# Changes to a minibinder against nucleoid occlusion protein

The target was nucleoid occlusion protein from Staphylococcaceae.

Target sequence: MEKGQLKEIKISDIKPNPYQPRLTFKESSLRELAQSIERNGLLQPISVRKTVTGYTLIAGERRFRAMQSLKREYIPAVILNLTDEEMMTHSILENLQREDLDTFEEAISYKKYMEALNLNQEQVAKNLGKSRSYIANTIRLLNLPNRVVKMIKDNELTSAHGRTLLSLKDPITIEQVAERSRDEKWNVRKLERYVQRFKTERGLKKTQNDLKKPRIVEQTEQKLKETLGTKVEIKRVNNRGYIEIDFTNQKEFERIVNYILNGGE

Starting binder sequence: PTEKEQKLLDQLADKFDRAFEKLKAKKGGKLDNIILDVNAYMEDGVIEVEMDDYDVMMQVIFFMFGIKSEEELNQ

All structures and effects on binding were computed, not measured.

## Mutant 1

The predicted outcome of binder changes D32->F, D44->R, I47->N and M64->T was a large loss of binding. Binder I47 had paired its strand backbone with target I245 and nestled against target F247, F253 and I256, a greasy surface that would suit polar asparagine poorly. Binder D44 had hydrogen-bonded to target Q196, while the other two positions were peripheral. No reliable pose emerged, and the starting design remained the current lead.

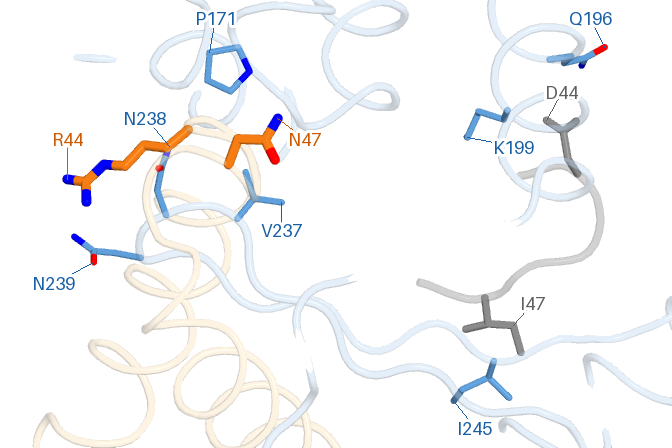
I47->N and D44->R overlaid on the earlier pose near target I245, Q196 and K199, with old side chains gray, new ones orange and target residues blue. Throughout, dashed lines are the polar contacts of just the one model drawn; only those that persist from model to model count as bonds in the text.

## Mutant 2

Adding D37->L, I47->T, F62->L and I67->M was predicted to make binding much weaker. Leucine gave up the salt bridge from binder D37 to target K111, and the smaller T47 only grazed the target strand. Binder L62 kept target T220 but lost I216, while binder M67 traded target T220 for L224. The pose shifted too, so no single cause could be assigned.

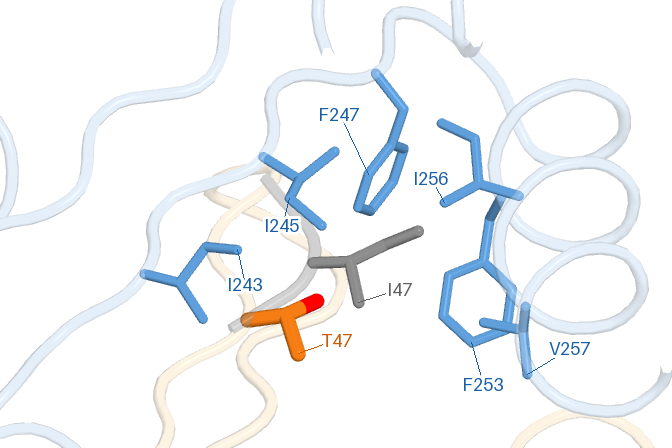
I47->T near target I245, F247, F253 and I256.

## Mutant 3

With K15->Y, G45->V, I47->K and D53->Q, modelled binding deteriorated sharply. The binder adopted a different pose, losing its hold on target I260 and L261 from position 15 and its backbone pairing at 45 and 47. Binder Q53 did hydrogen-bond to target R236, but a charge at the hydrophobic position 47 may have cost far more.

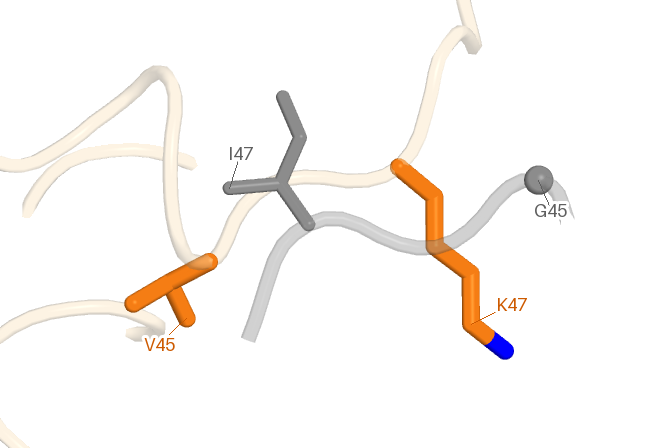
I47->K and G45->V, with the old binder overlaid on the new pose.

## Mutant 4

The mutant carrying D14->K, D37->E, I47->R and V49->A was expected to associate much less readily than the current lead. It had no dependable pose to inspect. Plausibly, arginine suited position 47 no better than lysine, and alanine removed bulk that binder V49 had rested on target I243.

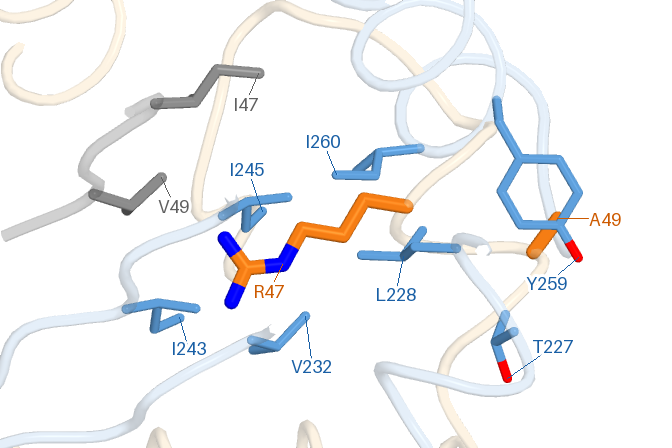
I47->R and V49->A overlaid on the earlier pose, near target I243, I245 and I260.

## Mutant 5

A19->E left the predicted interaction essentially alone. Neither side chain at this first-helix position held a target contact. Elsewhere, binder F65 reached target T227 and binder K15 lost its hydrogen bond to target L261. The change was not kept.

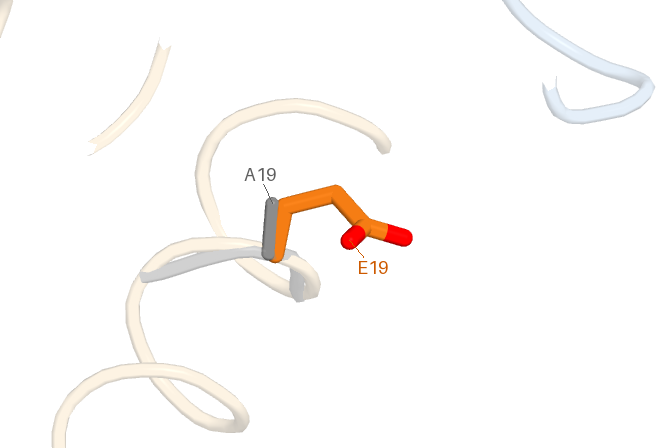
A19->E, with no target residue close enough to draw.

## Mutant 6

Computed affinity after D53->N stood about level with that of the current lead. Both loop residues merely brushed target N239, suggesting that the charge mattered little. The starting design stayed in place.

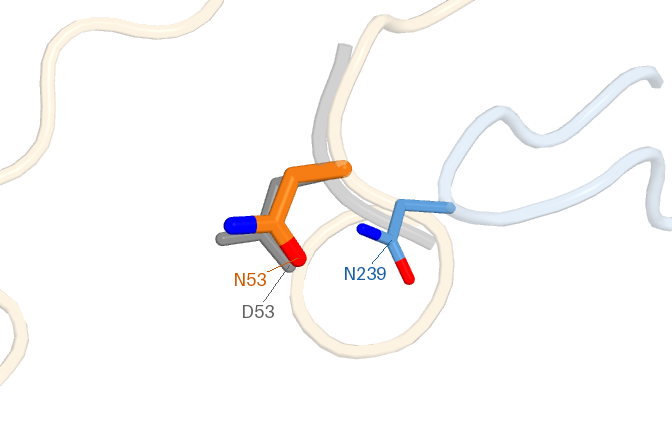
D53->N beside target N239.

## Mutant 7

The outcome of L8->Q, I47->V, E50->D and M51->Q was a large predicted loss, with no trustworthy pose. Binder L8 had lain against target F253 and V257, binder E50 had bridged to target R140 and R240, and binder M51 had paired its backbone with target G241. Added polarity and shorter reach may have eroded the interface together, even though position 47 stayed hydrophobic.

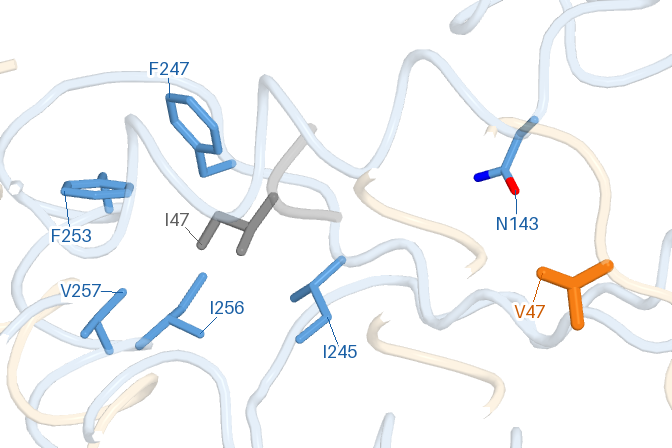
I47->V overlaid on the earlier pose, near target I245, F247, F253 and I256.

## Mutant 8

Adding D32->S, E48->Y, M51->F and S69->D made predicted binding tighter. On the binder's second strand, E48 had formed a salt bridge with target K169 but sat near the like-charged target E244. Neutral tyrosine lay against both. Binder F51 kept the backbone bond to target G241 and added contact with target I243, while binder S32 and D69 made no lasting contact.

Relieved repulsion and fuller hydrophobic packing were plausible reasons, though neither was isolated. All four changes were carried forward as the current lead.

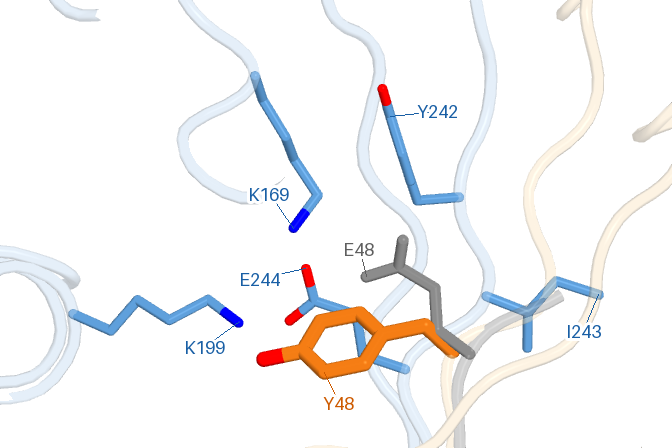
E48->Y near target K169, Y242 and E244.

## Mutant 9

For the N33->D mutant, modelled binding improved. This loop position had no stable target contact before or after, so the contacts did not explain the gain. D33 joined the current lead.

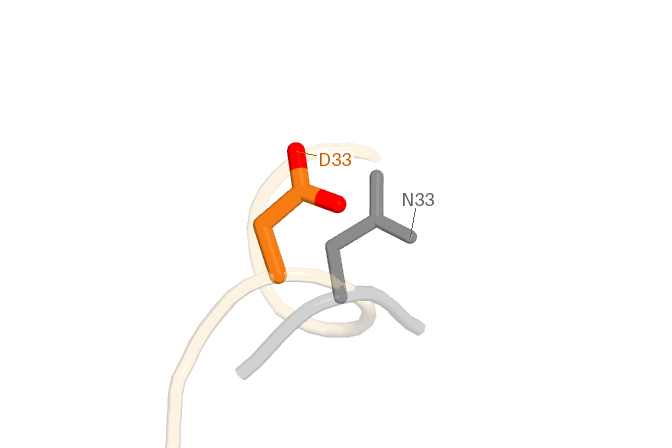
N33->D, with no target residue near enough to show.

## Mutant 10

With R18->Y, G45->T, E50->Y and G66->A, the binder was expected to associate about as readily as the current lead. Binder Y18 lost the salt bridge to target E122. Binder Y50 gave up salt bridges too, but hydrogen-bonded to target R240 and leaned on it and target Y242, perhaps compensating. Binder T45 preserved the backbone bond to target F247, and binder A66 stayed out of contact. None was kept.

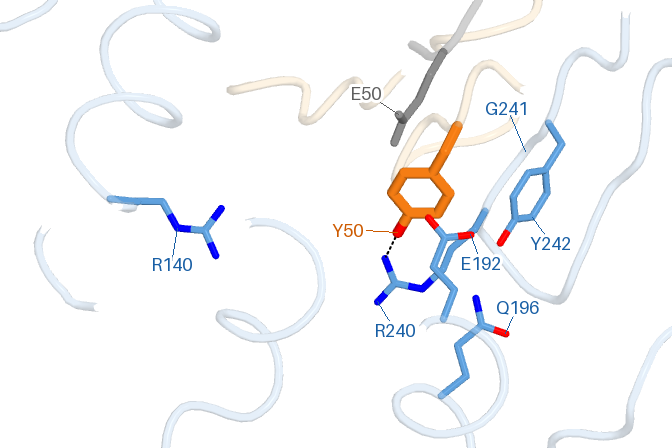
E50->Y near target R140, R240 and Y242.

## Mutant 11

Together, E43->P, Y48->E, M57->R and I67->F greatly weakened the predicted interaction. Proline lost the salt bridge to target K199. Binder E48 picked up that lysine but again sat near target E244. Binder M57 had covered target G241, Y242 and I243, whereas arginine held no contact, perhaps because that surface disfavored a charge. The pose shifted, and binder F67 lay against target L224 and T227.

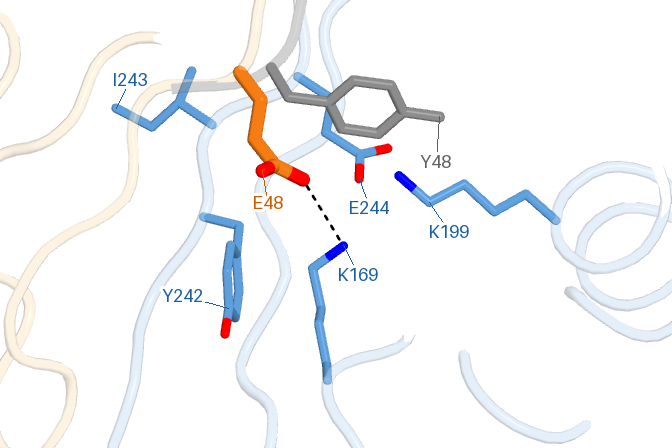
Y48->E near target K199, Y242 and E244.

## Mutant 12

Predicted affinity after D10->W, E43->Y, I61->M and E70->A stood roughly level with that of the current lead. Tryptophan lost the hydrogen bond to target S133, and tyrosine exchanged the salt bridge with target K199 for contact with target Q196. Methionine kept target I243 and also reached L224, possibly offsetting those losses. Binder position 70 had no firm contact either way. The changes were set aside.

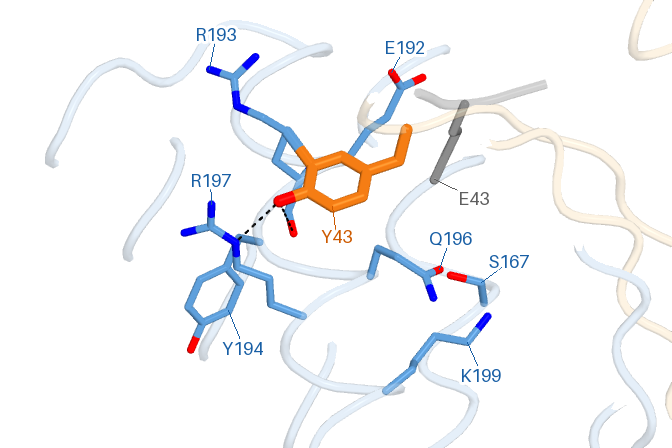
E43->Y near target Q196 and K199.

## Mutant 13

The computed outcome of D37->Y, V49->L, M64->Y and F65->M was a loss of binding. Binder Y37 replaced a salt bridge to target K111 and a hydrogen bond to target Q121 with packing against target K111, M114 and I139. Binder L49 kept its predecessor's contacts, Y64 hydrogen-bonded to the backbone of target I260, and binder M65 spread onto target T220 and K223.

However, binder F16 left target I243, and binder M58 left target T220 and I234. The new contacts apparently did not repay the lost polar pairing and disturbed packing.

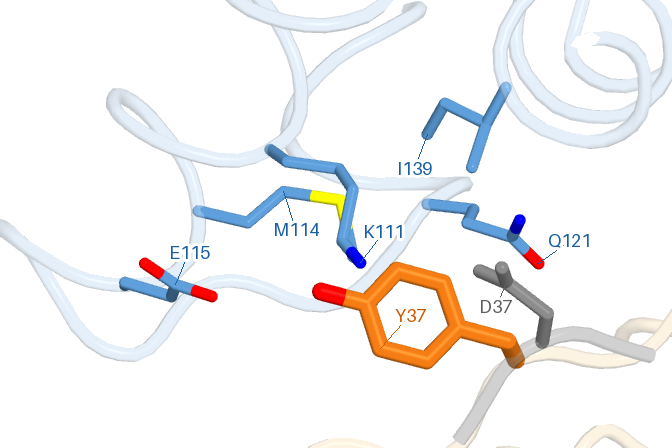
D37->Y near target K111, M114, Q121 and I139.

## Mutant 14

Introducing D14->N was predicted to make binding much weaker. In the binder's first helix, D14 had formed a salt bridge with target R132 while lying near the acidic target E122. Asparagine hydrogen-bonded to both but carried no charge, and binder D10 lost its packing against target S133. Since the side chains are similar in size, the salt bridge probably outweighed the nearby repulsion.

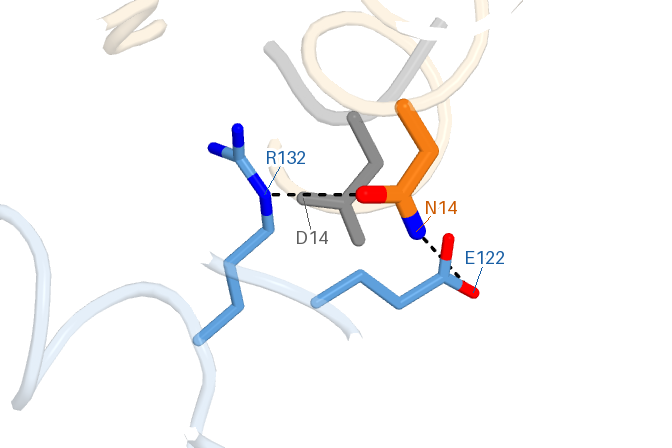
D14->N beside target E122 and R132.

## Mutant 15

For the I35->M mutant, predicted binding persisted nearly unchanged. This loop residue kept target M114 and let go of target E115, suggesting that either hydrophobic side chain served. The current lead retained isoleucine.

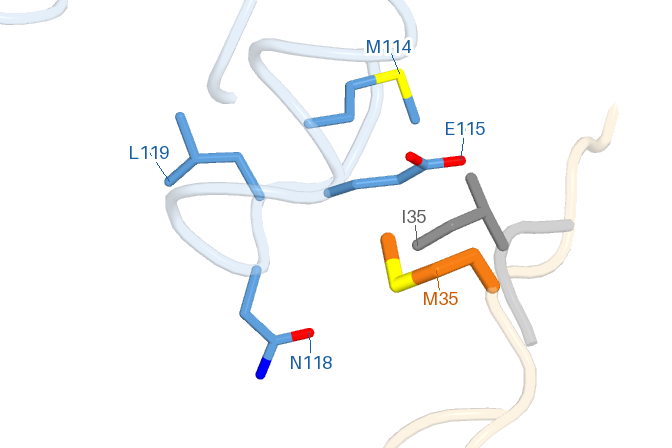
I35->M near target M114 and E115.

## Mutant 16

The V46->K mutant was expected to associate less readily than the current lead. Valine, on the binder's second strand, had rested against target E244, whereas lysine formed a salt bridge with target D246. Packing of binder D10 with target S133 and binder I67 with target T220 also lapsed. The new charge pair may have been worth less than valine's packing and preference for strands.

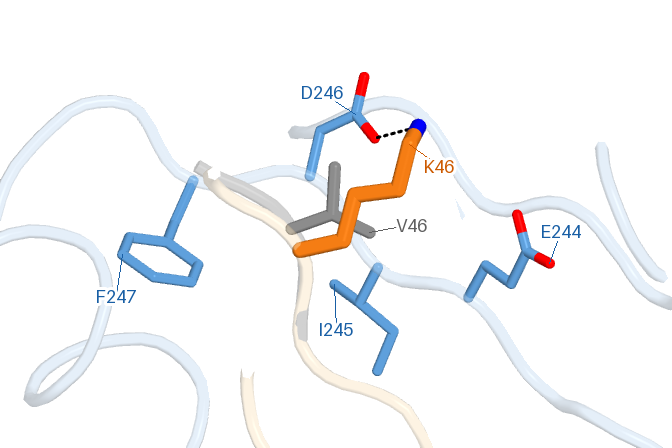
V46->K near target E244 and D246.

## The final design and what the target wanted

Mutant 9 was the best design overall, with predicted binding far better than at the start. It carried D32->S, N33->D, E48->Y, M51->F and S69->D.

Final binder sequence: PTEKEQKLLDQLADKFDRAFEKLKAKKGGKLSDIILDVNAYMEDGVIYVEFDDYDVMMQVIFFMFGIKDEEELNQ

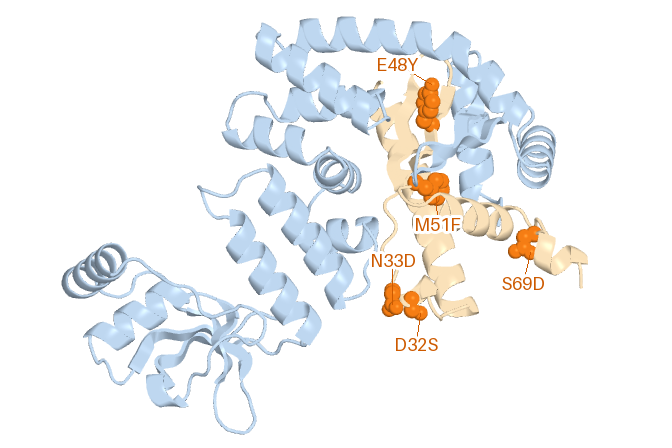
The final complex, with the target pale blue, the binder pale orange and side chains that differ from the start as orange spheres.

The predictions favored a binder whose positions 45, 47, 49 and 51 paired backbones with target F247, I245, I243 and G241. Hydrophobic side chains surrounded that pairing: binder M42 and I47 on target F247 and F253, and binder F16, V49, F51, M57 and I61 on target I243. Valine was preferred to lysine at binder position 46, and aromatics at 48 and 51 were favored as part of a group.

Among the charges, the clearest preference was for an acid at binder position 14, facing target R132. Binder D33 helped for unexplained reasons, and support for binder D37 opposite target K111 came only from combined changes. Binder positions 19, 35 and 53 tolerated the single substitutions tried.

The predictions argued against neutralizing binder D14 and, less certainly, against placing a charge at binder position 57. Every mutant replacing binder I47 fared far worse, although each carried other changes. Trading established contacts for a new salt bridge or extra bulk did not reliably improve predicted binding.